The target was a DUF1343 domain-containing protein from Bacteroidota, possibly one domain of a longer chain. The binding site combined a loop, carrying both charged and greasy side chains, with a nearby helix and the loop beside it.

Target sequence: MDAVVFDIQDVGARFYTYISTMHYVMEACAANGKEFIVLDRPNPNDYVDGPVRRKGFESFVGMHPIPVLHGLTVGELARMINGEKWLNTADTCHLQVVTMEHWRHGDACHLPVKPSPNLPNPQAVRLYPSLCLFEGTIVSVGRGTDFPFQVLGCPDAKYGTFQFTPVSLPGFDANPLQKDKRCYGIDLREMPFEGGFSLRFLLDFYRKAGKDRRAFFSRPEWFDLLAGSGELRRQITGGMTEKEIRASWQPELKAYRQMRKKYLLYEER

Starting nanobody: QVQLVESGGGLVQAEGSLRLSCLVSGDIFITANLGWYRQAPGKQREFVARILVTGSTTYADSVRGRFTISKDNSKKTLYLQMGSLQPEDTAVYYCRLFGPDDYWGQGTQVTVSS

A model of the two together, with the target as the first chain:
């Protein structure tokens, strides 16, 4: 067989590692003279938003210099990776994209299966881009519970009234953040949330930390890899508002939107 | 069960060279950012060098031009080639695997005599 088929439901966020796996598969296909075929699927977080990953912050959770929400299907992203020459190989990946019919950017997305055990439903998928950065902080996102990426909390009542206790879930999250500690925070399972990338949760919890702010970013290097640079953490600790932070992204987002146009396979609404 | 095992340390004369190795067990080597750190007696652990998942490297100013970090994905091994060694390079050198979790080796002693 001279071809590899990529048929995975992505969630449309830079730090969701399926697109990094795709990158490695594309490199392997190029190096071995194999055809790479993407069976394209909708992007359930079909926005262009968030900080662009800067040089020096490459990782498995940020292999490409794209914003947190890149607004591409995996097929379109494969075209961008190839066209911008982001593969670490002299060879070109022979790429084919099997497009969707009757789908446009901005269309509603109904996922037939959950993307992963920790993203079990549409609410978790919509929240994930805005909650994942907490994984570099003291704040639990609910790993080790029945509602991962749908809650936020810490072991201090100042963070809120909703309570949960992360526990070991062998095979999924054997050692979740705040394991065996009663956390206080917020329940987002039923909160109306349109999607997109919001800093309001992160800024709210940082503010609530009060005197504990120095310890808030418990894994600052990991936070910066997820965020794509050290800038977001410095902006938060420096007291910037969400409006000011979002304004700082606009030059790179403008440039990205122009680059993105070259690789679209679908009309925009 | 991720384990990091350093080797290649020892005693060396000033201006000499050493090559440190760090063998990583487990499946996460290829997808990880990797680095070397060192700790001299009575001092805090400090950054030496890092190699990112993409192959991109970063060095502390104190070792730039003298040390080279590299990796071999097939052997799951991280290397630090140390040249032009000076007495101030004397330290315990630690291998680090940096990702969703943070793993450290037990360290290997490097001693540079004058």
């Amino acid at each position: 067989m001279d071809a590899v088929v990529f048929d995975i439901q992505d969630v449309g966020a830079r730090f969701y590692t399926y697109i990094s796996t795709m990158h490695y598969v594309m490199e392997a296909c190029a190096a071995n003279g194999k055809e790479f075929i993407v069976l394209d699927r909708p992007n359930p977080n079909d926005y262009v938003d968030g900080p662009v990953r800067r040089k020096g912050f490459e990782s498995f959770v940020g292999m490409h210099p794209i914003p947190v929400l890149h607004g591409l299907t995996v097929g379109e992203l494969a075209r961008m990776i190839n066209g911008e020459k982001w593969l670490n190989t002299a060879d070109t990946c022979h790429l084919q994209v099997v497009t969707m019919e009757h789908w446009r950017h901005g269309d509603a997305c109904h996922l037939p299966v959950k993307p992963s055990p920790n993203l079990p439903n549409p609410q978790a998928v919509r929240l994930y881009p805005s909650l994942c950065l907490f994984e570099g902080t003291i704040v639990s996102v609910g790993r080790g519970t029945d509602f991962p990426f749908q809650v936020l909390g810490c072991p201090d009542a100042k963070y809120g009234t909703f309570q949960f206790t992360p526990v070991s879930l062998p095979g999924f999250d054997a050692n979740p953040l705040q394991k065996d500690k009663r956390c206080y925070g917020i329940d987002l399972r039923e909160m109306p949330f349109e999607g997109g990338f919001s800093l309001r949760f992160l800024l709210d919890f940082y503010r609530k930390a009060g005197k504990d702010r120095r310890a808030f970013f418990s894994r600052p290097e990991w936070f910066d890899l997820l965020a794509g640079s050290g800038e977001l953490r410095r902006q938060i600790t420096g007291g910037m508002t969400e409006k000011e932070i979002r304004a700082s992204w606009q030059p790179e987002l403008k440039a990205y939107r122009q680059m993105r146009k070259k690789y679209l396979l679908y009309e925009e609404r | 069960q991720v384990q990091l095992v350093e080797s290649g340390g020892g005693l060396v004369q000033a201006e000499g060279s050493l090559r440190l190795s760090c063998l990583v067990s487990g499946d996460i080597f290829i997808t990880a950012n990797l680095g070397w750190y060192r700790q001299a007696p009575g001092k805090q652990r400090e950054f030496v060098a890092r190699i990112l998942v993409t192959g991109s490297t970063t060095y502390a100013d104190s070792v730039r031009g003298r040390f080279t970090i590299s990796k071999d994905n097939s052997k799951k091994t991280l290397y630090l080639q140390m040249g032009s060694l000076q007495p101030e390079d004397t330290a315990v050198y630690y291998c680090r695997l940096f990702g969703p979790d943070d793993y450290w080796g037990q360290g290997t002693q490097v001693t540079v005599s004058s």

Every structure and binding outcome here was computed, and none was measured. Numbering runs sequentially along each chain, without an antibody scheme.

At the start, the nanobody's CDR1 and CDR2 loops lay against the target's Gly56, Glu58, Ser59 and Phe60, while CDR3 reached Arg219, Glu221, Trp222 and Leu225. Each trial was compared with the best design so far, the parent sequence. All swaps were in the binder.

## Trial 1: Ala32→Gly and Pro100→Trp

Ala32 in CDR1 had no steady contact with the target. Pro100 in CDR3 rested on the target's Trp222 and hydrogen-bonded to Arg219 through its backbone. The pair of swaps was predicted to boost binding, and both were kept.

Gly32 made no steady contact either, but Trp100 preserved the proline's interactions and also reached the target's Val61, Cys132, Glu135 and Leu226. Elsewhere, the binder's Asn33 lost its hydrogen bond to the backbone of Glu58. Burying the large ring may have helped, though the glycine's share could not be separated.

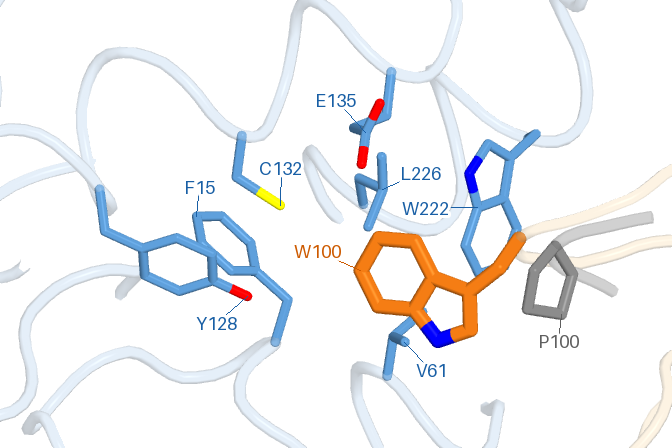
Pro100→Trp among target residues including Val61, Glu135 and Trp222, with the old side chain in gray, the new one in orange and the target's residues in blue. Only one of the repeated predictions is pictured each time, with dashes for its possible hydrogen bonds; the text goes by what most predictions agree on, which may be fewer bonds.

## Trial 2: Thr31→Ser and Gly99→Arg

Thr31 in CDR1 leaned on the target's Phe60, and the backbone of Gly99 in CDR3 hydrogen-bonded to Arg219 and Trp222. This variant was predicted to bind far worse and was dropped.

It could not be placed reliably on the target. Arginine may have crowded a close backbone approach while bringing positive charge near Arg219, but the serine could also have contributed.

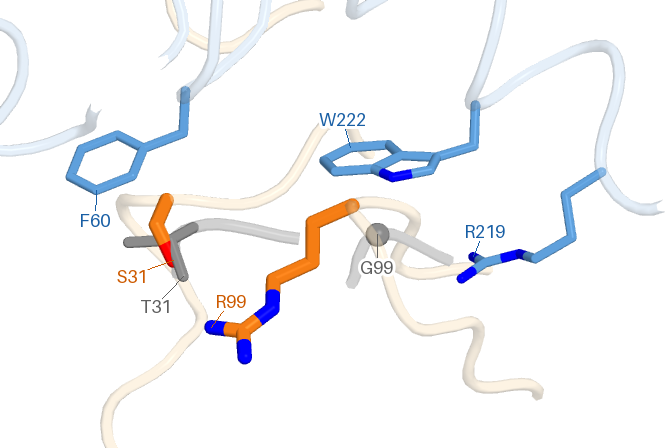
Gly99→Arg and Thr31→Ser, with the target's Phe60, Arg219 and Trp222.

## Trial 3: Arg96→Pro and Gly99→Ser

Arg96 in CDR3 formed a salt bridge with the target's Glu221, while Gly99 held its backbone bonds to Arg219 and Trp222. Replacing both was predicted to diminish binding, so the parent sequence stood.

No trustworthy pose emerged. Proline cannot form a salt bridge, and serine lacks glycine's backbone freedom, so either could have been responsible.

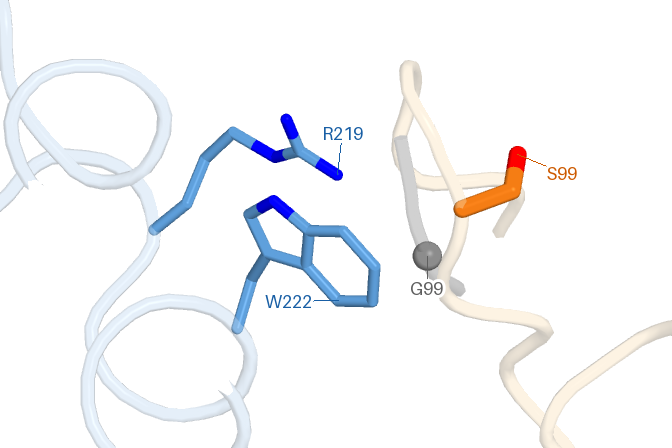
Gly99→Ser beside the target's Arg219 and Trp222.

## Trial 4: Trp100→His

Trp100 covered a broad patch of the target, including Val61, Glu135 and Trp222. With histidine there, the nanobody was predicted to bind better, and it became the parent sequence.

The pose shifted. His100 kept only the Trp222 contact and the backbone bond to Arg219, and the binder's Tyr37 and Phe98 let go of Glu221. In exchange, Ile30 and Val53 made backbone hydrogen bonds to the target's Tyr24, and Asn33 regained Glu58. The smaller ring may have let CDR1 and CDR2 settle more favorably.

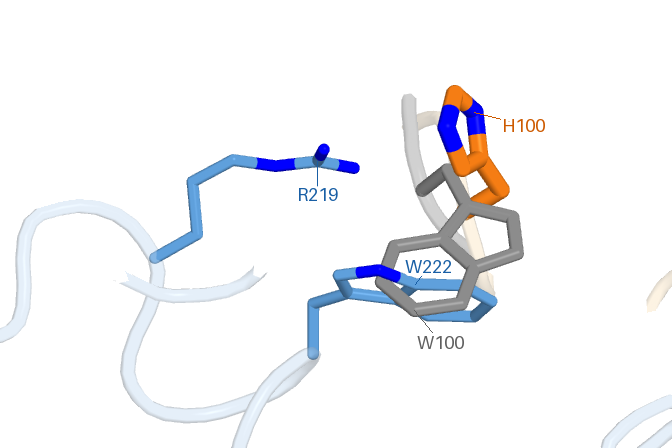
Trp100→His near the target's Arg219 and Trp222, with the old binder laid onto the new pose.

## Trial 5: His100→Asp

His100 sat against the target's Trp222, with its backbone bonded to Arg219. Aspartate was predicted to diminish binding and was not kept.

Asp100 retained the backbone bond but left Trp222, and it formed no salt bridge with Arg219. The pose moved again, restoring contacts with Glu221 while losing the bonds to Tyr24 and the Glu58 backbone. A short, charged side chain was probably a poor substitute for the ring in holding the earlier arrangement.

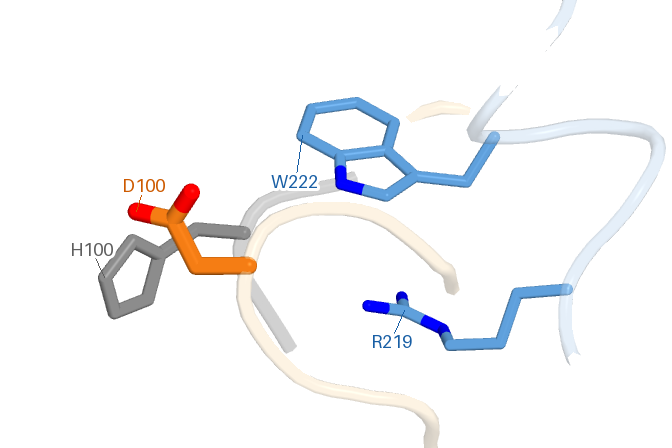
His100→Asp near the target's Arg219 and Trp222, with the old binder laid onto the new pose.

## Trial 6: Thr31→Ser

This swap removed a methyl group from Thr31, which touched the target's Phe60. The result was predicted to bind worse, and threonine stayed.

Ser31 still touched Phe60, so the contacts did not explain the drop. The methyl may have given a snugger fit against the aromatic ring.

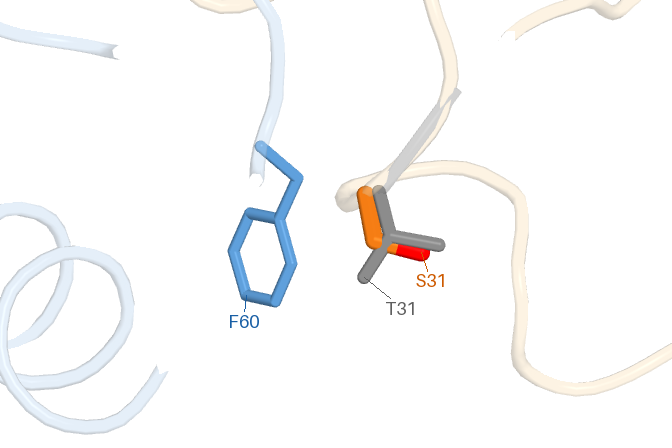
Thr31→Ser next to the target's Phe60.

## Trial 7: Leu52→Ile and Thr54→Ser

In CDR2, Leu52 and Thr54 both lay against the target's Glu58, and Thr54 also met Met63. Together, the swaps were predicted to diminish binding sharply, and neither was retained.

The complex had no dependable pose. Moving a branch point and deleting a methyl look conservative, but one or both may have spoiled a close fit around Glu58.

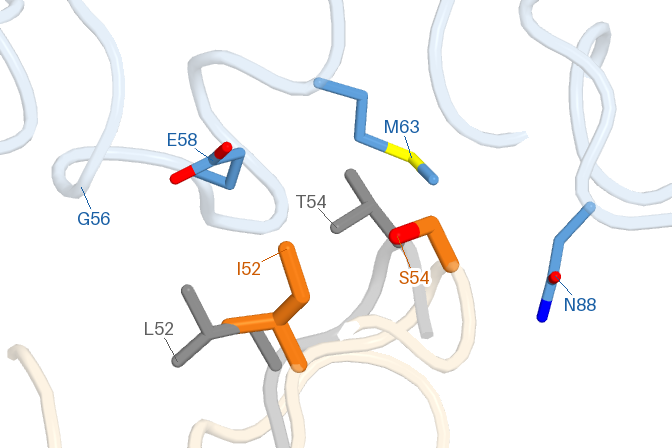
Thr54→Ser and Leu52→Ile near the target's Gly56, Glu58, Met63 and Asn88, with the variant laid onto the earlier design's pose.

## Trial 8: His100→Leu

Leucine replaced His100, the neighbor of the target's Trp222 and Arg219. The variant was predicted to bind much worse, leaving the parent sequence unchanged.

Its placement was too uncertain to read contacts from. Since proline, tryptophan and histidine had all been accommodated, a compact or flat ring may have suited this spot better than a branched, greasy chain.

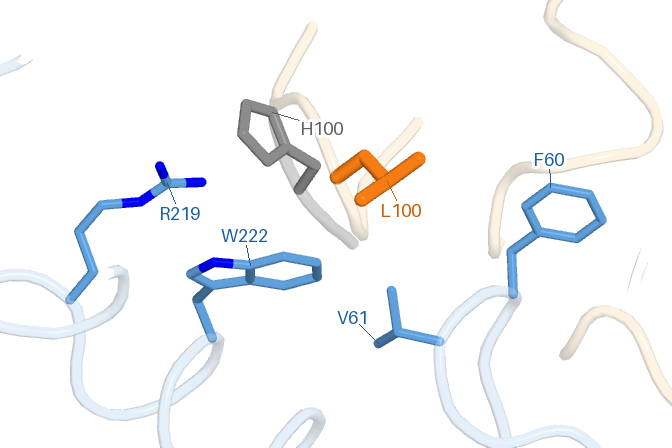
His100→Leu with the target's Phe60, Val61, Arg219 and Trp222.

## Trial 9: Asn33→Arg and His100→Val

Asn33 in CDR1 hydrogen-bonded to the backbone of the target's Glu58, and His100 still met Trp222 and Arg219. A large loss of binding was predicted, and both swaps were discarded.

The variant found no convincing position on the target. Valine may have shared leucine's problem, or arginine may have been too long to replace asparagine's short-range bond.

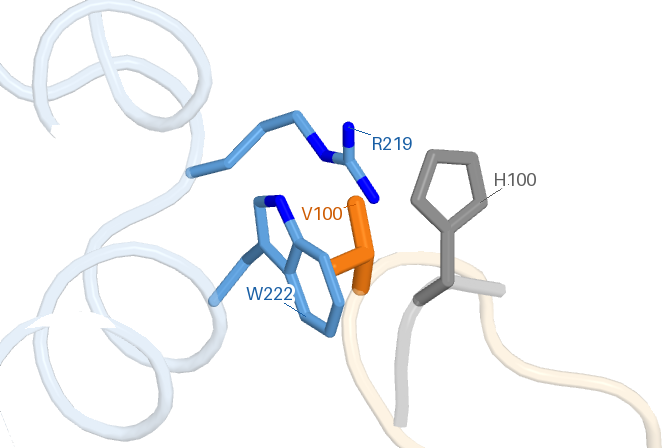
His100→Val near the target's Arg219 and Trp222, with the variant laid onto the earlier design's pose.

## Trial 10: Phe98→Leu

Phe98 in CDR3 had originally touched the target's Glu221, Trp222 and Leu225, but by now it had no steady partner. Leucine was predicted to boost binding greatly and was carried forward.

Leu98 nestled against the target's Leu225. The binder's Gly99 regained a backbone bond to Arg219 and Asn33 picked up Ser59, although Val53 lost Tyr24, Thr54 lost Met63 and His100 lost Trp222. The smaller, more flexible side chain probably fitted the helix surface better than the rigid ring.

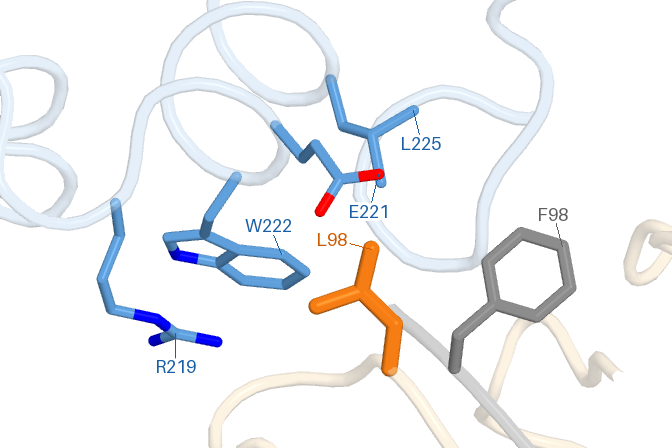
Phe98→Leu with the target's Arg219, Glu221, Trp222 and Leu225.

## Trial 11: Asn33→Leu and Gly99→Ile

Asn33 now touched the target's Ser59 as well as bonding to the Glu58 backbone, and Gly99 was bonded to Arg219. The double variant was predicted to bind far worse and was set aside.

No reliable complex was obtained. Leucine's side chain cannot hydrogen-bond, and isoleucine adds bulk right beside the backbone, so both were plausible causes.

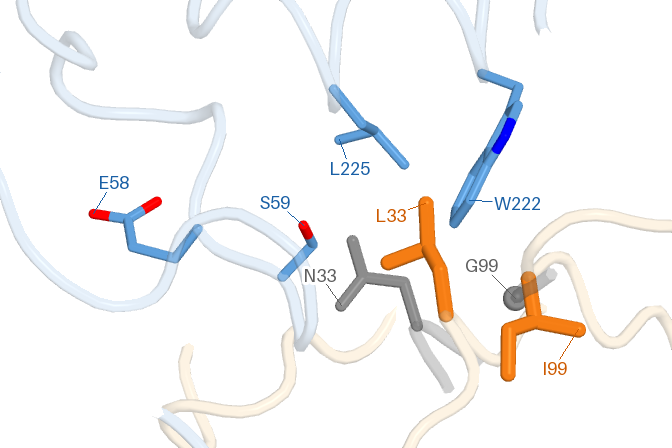
Asn33→Leu and Gly99→Ile with the target's Glu58, Ser59, Trp222 and Leu225.

## Trial 12: Arg96→Lys and Gly99→Ser

Arg96 paired with the target's Glu221, and Gly99 with Arg219. These swaps were predicted to diminish binding severely, so the parent sequence held.

In a shifted pose, Lys96 lost the salt bridge and sat near the like-charged Arg219. Ser99 lost the backbone bond and only grazed the target's Val61 and Trp222. A new salt bridge from the binder's Asp102 to Arg219 apparently did not compensate. Keeping a positive charge at position 96 was not enough here, though the serine may have driven the shift.

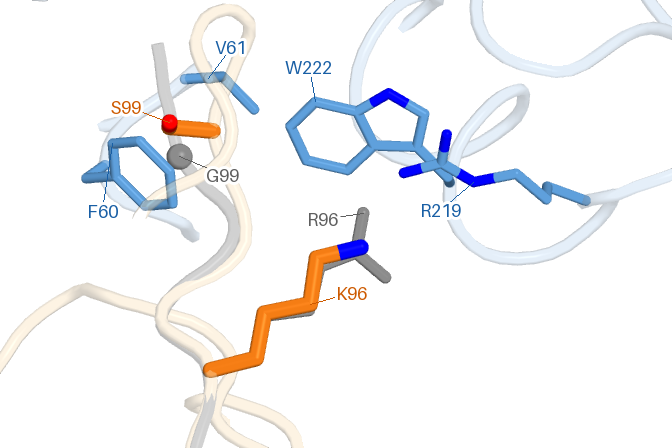
Gly99→Ser and Arg96→Lys with the target's Phe60, Val61, Arg219 and Trp222, the old binder laid onto the new pose.

## Trial 13: Ile30→Gly and Ser56→Arg

Ile30 in CDR1 met the target's Tyr24 through both side-chain contact and a backbone hydrogen bond. Ser56 in CDR2 had no lasting contact. The new design was predicted to bind better and became the parent sequence.

Gly30 kept the backbone bond. Arg56 lay along the target's Lys55 and Glu58 and formed a salt bridge with the glutamate, despite the lysine's nearby positive charge. That bridge was a plausible source of the gain, but neither swap was tested alone.

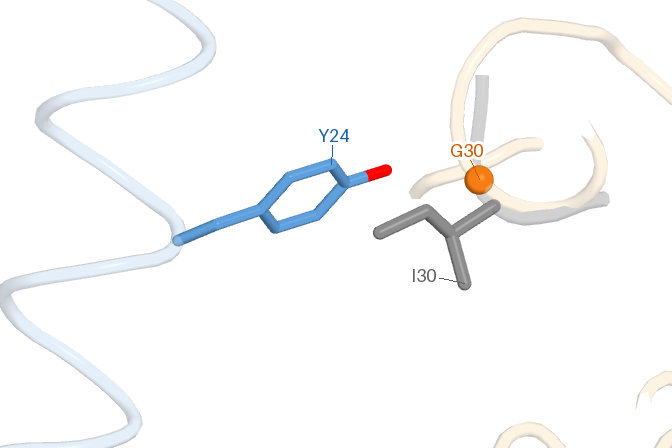
Ile30→Gly beside the target's Tyr24.

## Trial 14: Gly99→Met

Gly99 engaged the target through its backbone bond to Arg219. Methionine was predicted to diminish binding and was not adopted.

Met99 kept that bond and reached the target's Phe60, while the binder's Leu98 added Trp222, so lost contacts did not account for the result. The loop may have needed glycine's flexibility, which would fit the predicted decline in every variant that replaced it.

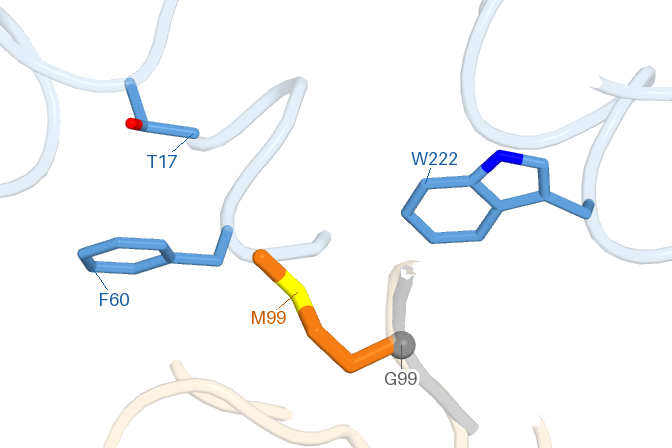
Gly99→Met with the target's Thr17, Phe60 and Trp222.

## The resulting design

The best design came from trial 13 and carried Ile30→Gly, Ala32→Gly, Ser56→Arg, Phe98→Leu and Pro100→His. It was predicted to bind far better than the start, with a confidently modelled interface.

Final sequence: QVQLVESGGGLVQAEGSLRLSCLVSGDIFGTGNLGWYRQAPGKQREFVARILVTGRTTYADSVRGRFTISKDNSKKTLYLQMGSLQPEDTAVYYCRLLGHDDYWGQGTQVTVSS

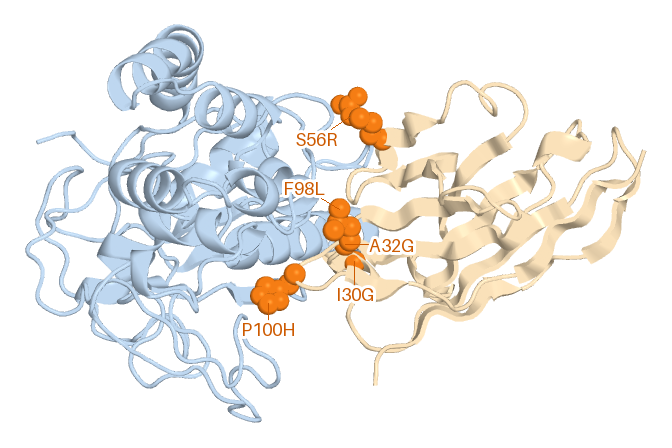
The whole final complex, with the target in pale blue, the binder in pale orange and the side chains that differ from the start as orange spheres.

## What the target wants

Along the target's loop, the predictions favored the binder's Thr31 against Phe60 and a short, polar Asn33 bonded to the Glu58 backbone. Leu52 and Thr54 fitted around Glu58, Arg56 paired with its charge, and Val53 covered Ser59, Phe60 and Met63. Position 30 could bond to Tyr24 without a side chain.

In CDR3, they favored Arg96 opposite the target's Glu221, a medium-sized hydrophobic Leu98 against Leu225, and Gly99 and His100 presenting their backbones to Arg219. The evidence for positions 30, 33, 52, 54, 56 and 96 was less direct, since they changed only in paired swaps.

The predictions argued against adding a side chain at position 99, trimming Thr31 to serine, or putting aspartate or leucine at 100. They also gave little reason to chase contacts for their own sake: histidine at 100 and glycine at 99 each touched less of the target than a bulkier alternative, yet were predicted to bind better.